Biochemist: Our target is a metazoan DNA replication licensing factor MCM7-like protein: MGYLCPLHAVEMALLRLADVVAKEYVNEAMRLMEMSKASLTEDETETRTVNPVDAIYGIIKELAGNASSVKLSDAQQRCLTKGFTPDQFDACLGEYEDLNVWQINSNRTTIIFVQ

The starting nanobody is: QVQLVESGGGSVQAGGSLRLSCAASGNIKSIKGYGWFRQAPGKEREGVAALYKYSGTQYYADSVKGRFTVSLDNAKNTVYLQMNSLKPEDTALYYCAANNRSSSSGYLAEEEYDYWGQGTQVTVSA

Here is the predicted structure of the unmutated complex.
């Protein structure tokens, strides 16, 4: 089964060394994975190095910037434009909510980052 | 394991409305999405509506678009199907379904669903 694995999110969380450094470290890791993907895509199979769920997380973080929340519709539109499926987007929302990275409000309009 | 229990079926005249409910229990954190399916006598079971748990994205069969609305109350773990402007063709046994994995074939495909309710009968008279 092509099942999304929460282990990648846990691994990224475990790279946290300090509050400020951990947040920047996660963002830098996602940036490095995107650079590695571009480099390896021309030489190897594309999806092996970057889990779609983790790639979508990076897109949502980039869209949010320093904001504490982001519109769910904006995040989904951005991910669909980049070629991800609604199923992959939903999986990202759920897996990172389970890891307490963000919370989805009850009306499902806003992704709210946990501190 | 996940248990699904439908309710709200019944008889109604054409043009009427019904609201089906499906209460989920058990290992509900594993659920990724919900679907409503129906099977009319002598016909194959078909997908009617589906909803992703976290994004709330909804999908509908063409035959019910604009008349049916799927929704989810996360606090009660209950998914609903609001059926308006009912037609005799909507007469069927309606099933609630849930999946615990990413969809690869489509959101209204019954093979993507792991858990099924017993069904609730909806009868629409002319």
């Amino acid at each position: 089964m092509g099942y999304l694995c929460p282990l990648h999110a846990v691994e990224m969380a475990l790279l946290r060394l300090a509050d400020v450094v951990a947040k920047e470290y996660v963002n830098e890791a996602m940036r490095l994975m995107e650079m590695s993907k571009a480099s390896l895509t021309e030489d190897e199979t594309e999806t092996r190095t970057v889990n779609p769920v983790d790639a979508i997380y990076g897109i949502i973080k980039e869209l949010a910037g320093n904001a504490s929340s982001v519109k769910l519709s904006d995040a989904q539109q951005r991910c669909l434009t980049k070629g991800f499926t609604p199923d992959q987007f939903d999986a990202c929302l759920g897996e990172y909510e389970d890891l307490n990275v963000w919370q989805i409000n009850s009306n499902r309009t806003t992704i709210i980052f946990v501190q | 394991q996940v248990q699904l229990v439908e309710s709200g079926g019944g008889s109604v005249q054409a043009g009427g409305s019904l609201r089906l409910s499906c209460a989920a229990s058990g290992n509900i954190k594993s659920i990724k999405g919900y679907g409503w399916f129906r099977q009319a006598p002598g016909k194959e079971r078909e997908g009617v509506a589906a909803l992703y748990k976290y994004s709330g994205t909804q999908y509908y069969a063409d035959s019910v678009k604009g008349r049916f609305t799927v929704s989810l109350d996360n606090a009660k773990n209950t998914v609903y199907l609001q059926m308006n402007s009912l037609k005799p063709e909507d007469t069927a046994l309606y099933y609630c379904a849930a999946n615990n994995r990413s969809s690869s074939s489509g959101y209204l495909a019954e093979e993507e669903y792991d858990y099924w309710g017993q069904g609730t009968q909806v009868t629409v008279s002319a």

Where do they meet?

Structural biologist: The nanobody's CDR2 and CDR3 loops sit against an acidic target helix bearing Asp87 and Asp90. Numbering is sequential along each chain. All structures and outcomes here are computed, so real binding may differ.

Biochemist: What does Ser102 to Tyr do in CDR3?

Structural biologist: The serine only grazes target Asp87 and Ala91. This mutant ranks higher and becomes the parent sequence, the base for further edits. Tyrosine rests against both residues and Asp90, hydrogen bonding to the latter, so its reach probably helps.

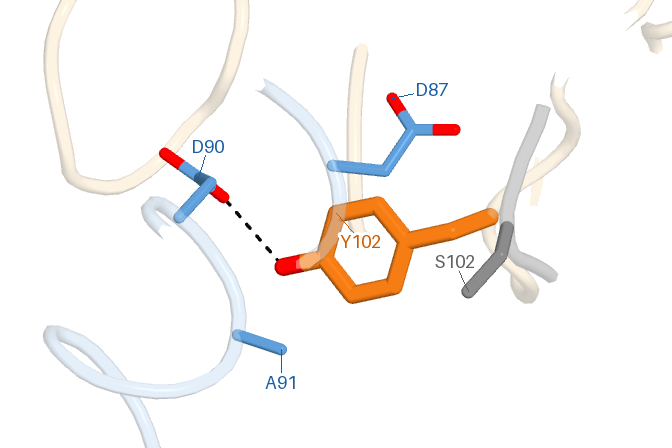
Ser102 to Tyr, overlaid near target Asp87, Asp90 and Ala91, with the old side chain gray, the new orange and the target blue. These views use one predicted model apiece and draw its polar contacts as dashes; the description keeps to bonds found in a majority of the models.

Biochemist: And Tyr102 to Asn?

Structural biologist: Giving up the ring that spans those three residues is expected to reduce affinity. Asparagine touches only target Ala91, apparently too short to replace it.

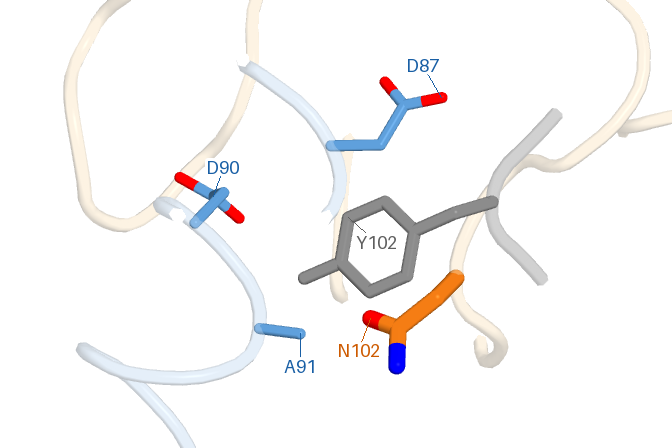
Tyr102 to Asn beside target Asp87, Asp90 and Ala91.

Biochemist: What about Tyr54 to Pro in CDR2?

Structural biologist: Tyr54 lies against target Asp90 and Gly94, with a backbone hydrogen bond to Asp90. The mutant ranks far lower, and the model cannot place it reliably. Proline lacks both the aromatic ring and an amide hydrogen, and either loss could matter.

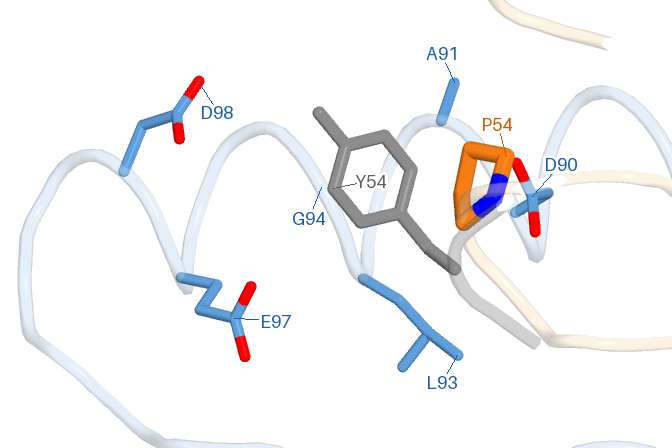
Tyr54 to Pro, overlaid on the parent pose near target Asp90 and Gly94.

Biochemist: Suppose we combine Thr57 to Tyr with Tyr107 to Arg?

Structural biologist: Thr57 in CDR2 hydrogen bonds to target Gln76, while Tyr107 in CDR3 brushes Asp87. The pair comes out ahead in the prediction, and both are kept. Tyr57 leans on target Gln76 and Pro86, Arg107 forms a salt bridge with Asp87, and binder framework Leu72 gains a backbone hydrogen bond to target Arg108. Added packing, complementary charge or both may be responsible.

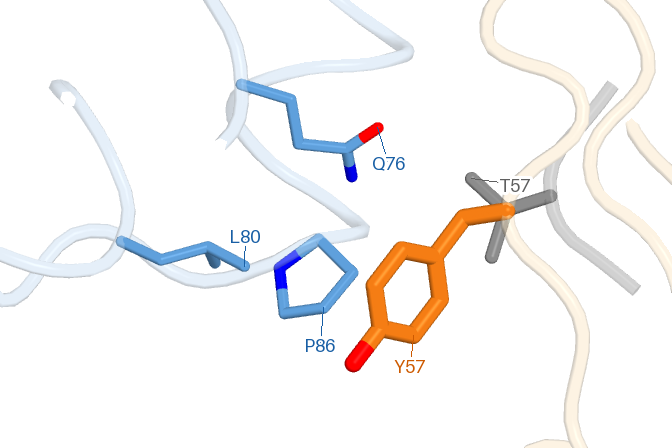
Thr57 to Tyr beside target Gln76, Leu80 and Pro86.

Biochemist: How about Lys53 to Glu with Tyr102 to Arg?

Structural biologist: Lys53 makes a backbone hydrogen bond to target Arg108, and Tyr102 covers Asp87, Asp90 and Ala91. This mutant falls far behind, with no dependable placement. Another acid near this acidic site could hurt, as could losing the ring, but the effects cannot be separated.

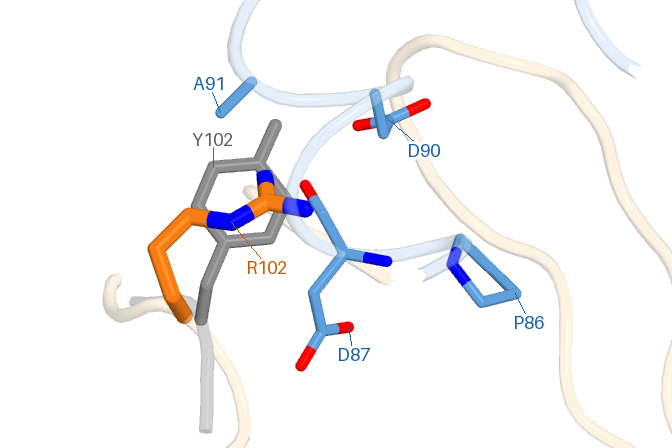
Tyr102 to Arg, overlaid on the parent pose near target Asp87, Asp90 and Ala91.

Biochemist: What happens with Tyr54 to Ser?

Structural biologist: Here the tyrosine contacts target Asp90, Leu93 and Gly94. The edit is expected to reduce affinity sharply. No convincing arrangement emerges, suggesting that this parent sequence depends on the ring's packing.

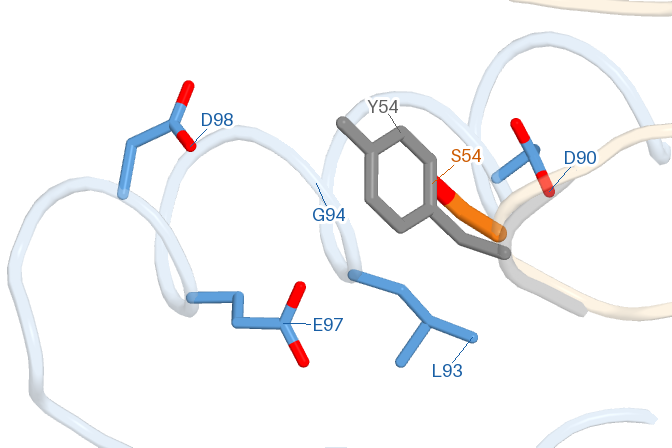
Tyr54 to Ser, overlaid on the parent pose near target Asp90, Leu93 and Gly94.

Biochemist: And Tyr102 to Glu?

Structural biologist: That replaces the ring hydrogen bonded to target Asp90, and it ranks far lower. Glutamate touches Ala91 but sits near target Glu95, where like charges probably repel. Binder Lys53 and Asn74 also lose hydrogen bonds to target Arg108, as does Ser103 to Asp87.

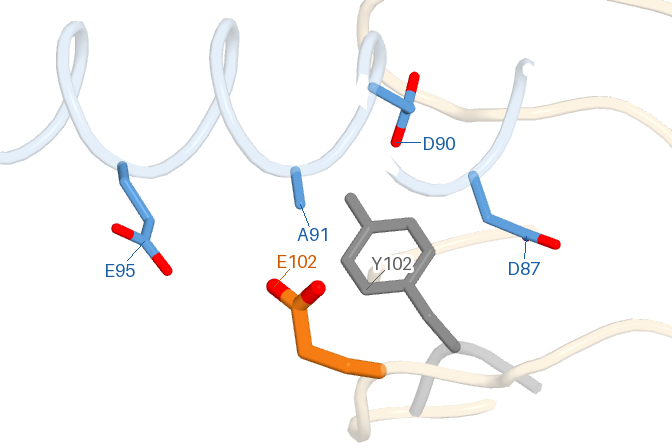
Tyr102 to Glu beside target Asp90, Ala91 and Glu95.

Biochemist: What does Tyr52 to Leu do in CDR2?

Structural biologist: Tyr52 sits against target Pro86, Asp87 and Asp90, hydrogen bonding to Asp87. Leucine comes out ahead and joins the parent sequence. It touches the same three residues without those bonds, while binder Asn74 loses its bond to target Arg108. A compact hydrophobic group may fit more easily, though the contacts don't explain the gain.

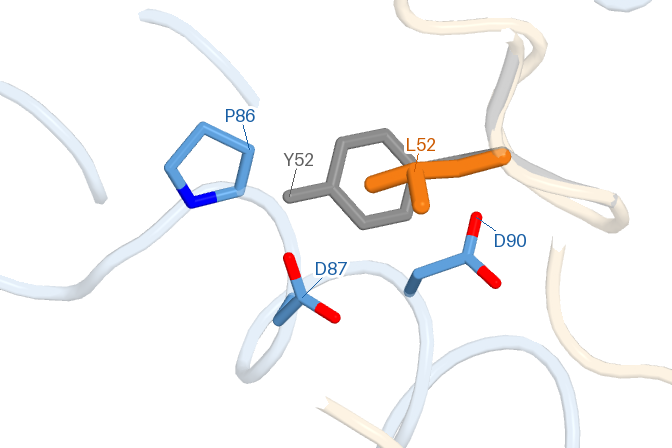
Tyr52 to Leu, overlaid near target Pro86, Asp87 and Asp90.

Biochemist: With Leu52 present, how does Tyr54 to Ser fare?

Structural biologist: Tyr54 still covers target Asp90, Leu93 and Gly94, and the mutant ranks lower. Serine makes backbone hydrogen bonds to target Asp90 and Arg108, but the ring's packing disappears and binder Tyr102 loses its bond to Asp90. New contacts, including binder Tyr59 with Asp87, seem insufficient compensation.

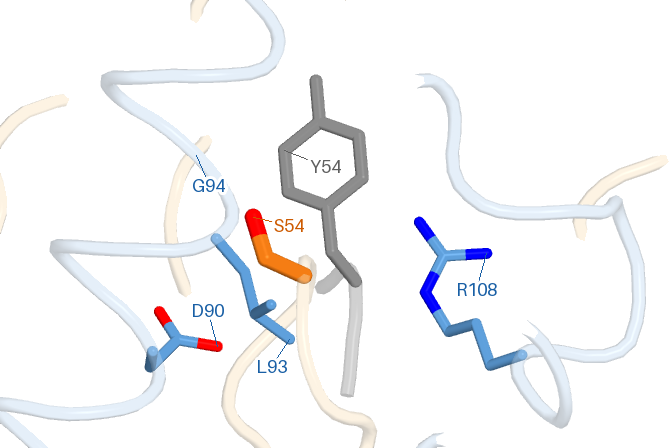
Tyr54 to Ser, overlaid near target Asp90, Leu93, Gly94 and Arg108.

Biochemist: And Tyr54 to Ser together with Arg107 to Tyr?

Structural biologist: These replace the ring on the target helix and the salt bridge to Asp87. The combination comes out behind. Ser54 touches Asp90 and makes the same backbone bonds, while Tyr107 contacts and hydrogen bonds to Asp87. Binder Leu52 and Ser103 lose their hold on Asp87, which may contribute.

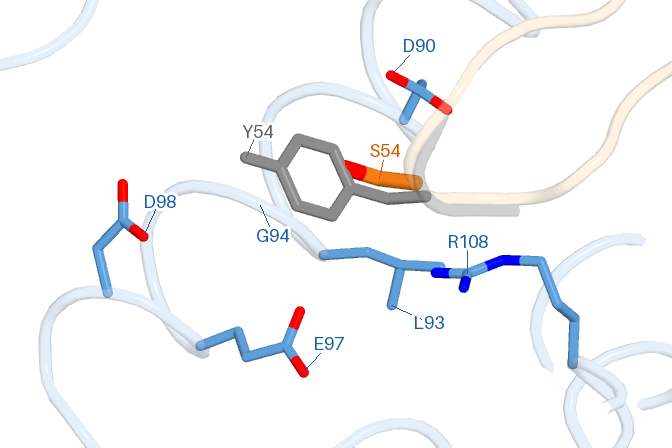
Tyr54 to Ser beside target Asp90, Leu93 and Arg108.

Biochemist: What if Tyr54 to Ser accompanies Ser103 to Leu?

Structural biologist: Tyr54 has its helix contacts, and Ser103 in CDR3 has a backbone hydrogen bond to target Asp87. The ranking is about level, so the parent sequence stays. Ser54 now touches target Asp90 and Leu93, and Leu103 lies against Asp87, Gln88 and Ala91. Since Ser54 alone ranks lower, leucine's packing plausibly offsets the missing ring.

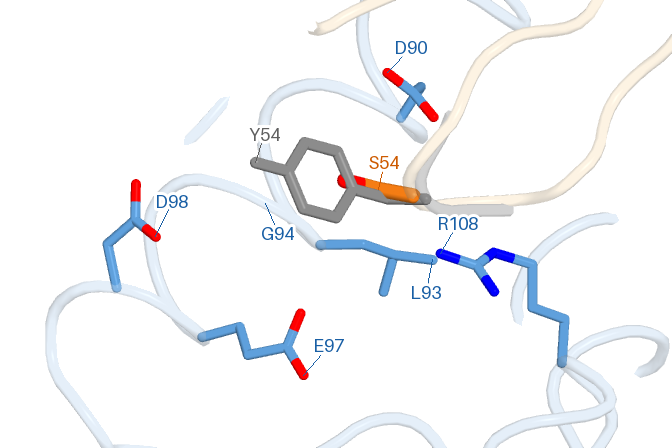
Tyr54 to Ser near target Asp90, Leu93, Gly94 and Arg108.

Biochemist: How about Ser103 to Leu with Arg107 to Tyr?

Structural biologist: Both old residues engage target Asp87, through the backbone bond and the salt bridge. Predicted affinity is essentially unchanged. Leu103 only skims Asp87, but Tyr107 and the backbone of binder Ser104 hydrogen bond to it, perhaps making up for the losses.

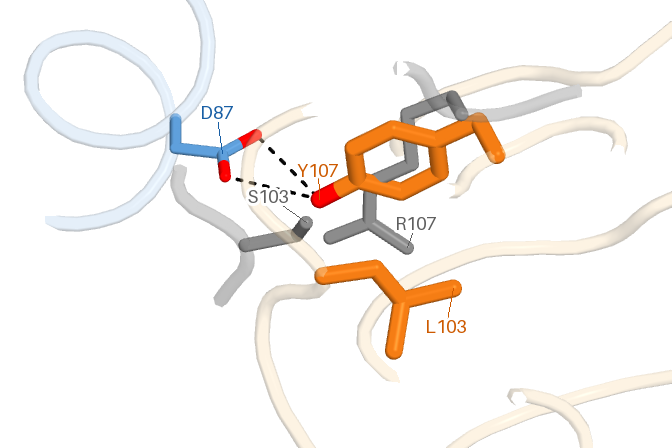
Arg107 to Tyr and Ser103 to Leu beside target Asp87.

Biochemist: And Ser103 to Leu alone?

Structural biologist: Serine's contact is that backbone bond to target Asp87, and the mutant ranks about the same. Leucine preserves the bond, which presumably needs no particular side chain, although binder Tyr102 loses its bond to Asp90.

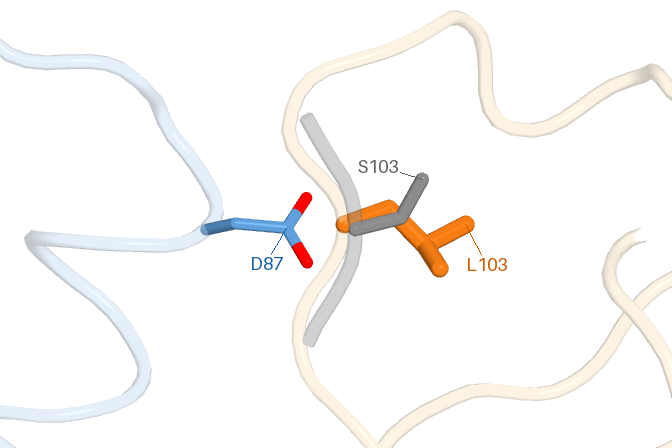
Ser103 to Leu, overlaid near target Asp87.

Biochemist: What about Gln58 to Met in CDR2?

Structural biologist: Gln58 has no consistent contact with the target, and the ranking hardly moves. Methionine makes none either, which is probably why.

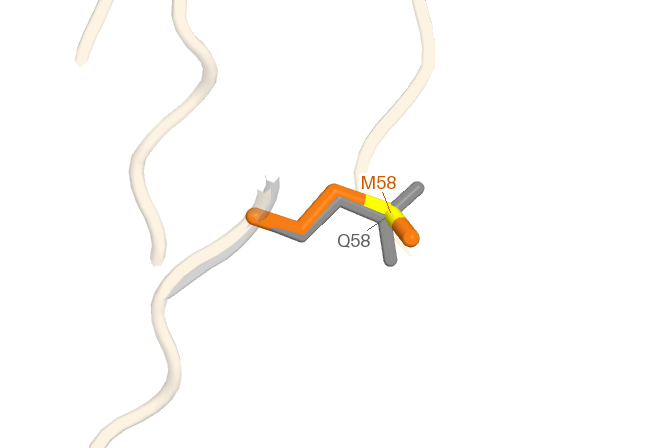
Gln58 to Met, overlaid, with no target residue close enough to draw.

Biochemist: And Tyr102 to Trp with Ser103 to Arg?

Structural biologist: Tyr102 spans target Asp87, Asp90 and Ala91, while Ser103 bonds to Asp87. Together the edits are expected to reduce affinity. Trp102 rests on target Ala91 and Gly94, and Arg103 scarcely reaches Asp87. Losing these aspartate contacts probably hurts, though neither edit can be blamed alone.

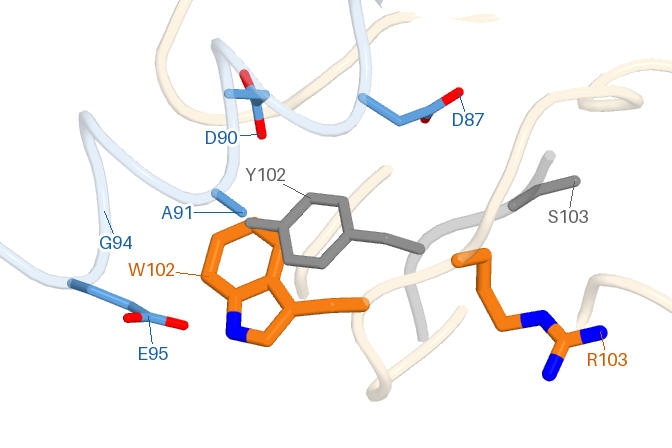
Tyr102 to Trp and Ser103 to Arg near target Asp87, Asp90, Ala91 and Gly94.

Biochemist: Which design is best overall?

Structural biologist: The one carrying Leu52, Tyr57, Tyr102 and Arg107, which ranks far above the start and has a confidently predicted interface: QVQLVESGGGSVQAGGSLRLSCAASGNIKSIKGYGWFRQAPGKEREGVAALLKYSGYQYYADSVKGRFTVSLDNAKNTVYLQMNSLKPEDTALYYCAANNRYSSSGRLAEEEYDYWGQGTQVTVSA

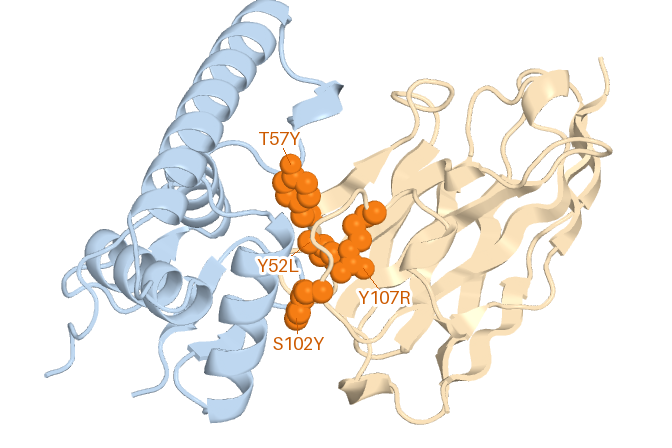
The final complex, with the target pale blue, the binder pale orange and changed side chains as orange spheres.

Biochemist: So what does this target want from a binder?

Structural biologist: The predictions favor surrounding target Asp87 and Asp90 with packing and hydrogen bonds. On the binder, that means tyrosine at 102, leucine at 52 and tyrosine at 54, supported by Ser55 bonding to Asp90 and by backbone bonds from Lys53 and Leu72 to target Arg108. Tyr57 and positively charged Arg107 are favored as a pair, while 58 tolerates methionine and 103 leucine. The predictions argue against proline at 54, serine there without compensating packing, and short or especially acidic side chains at 102.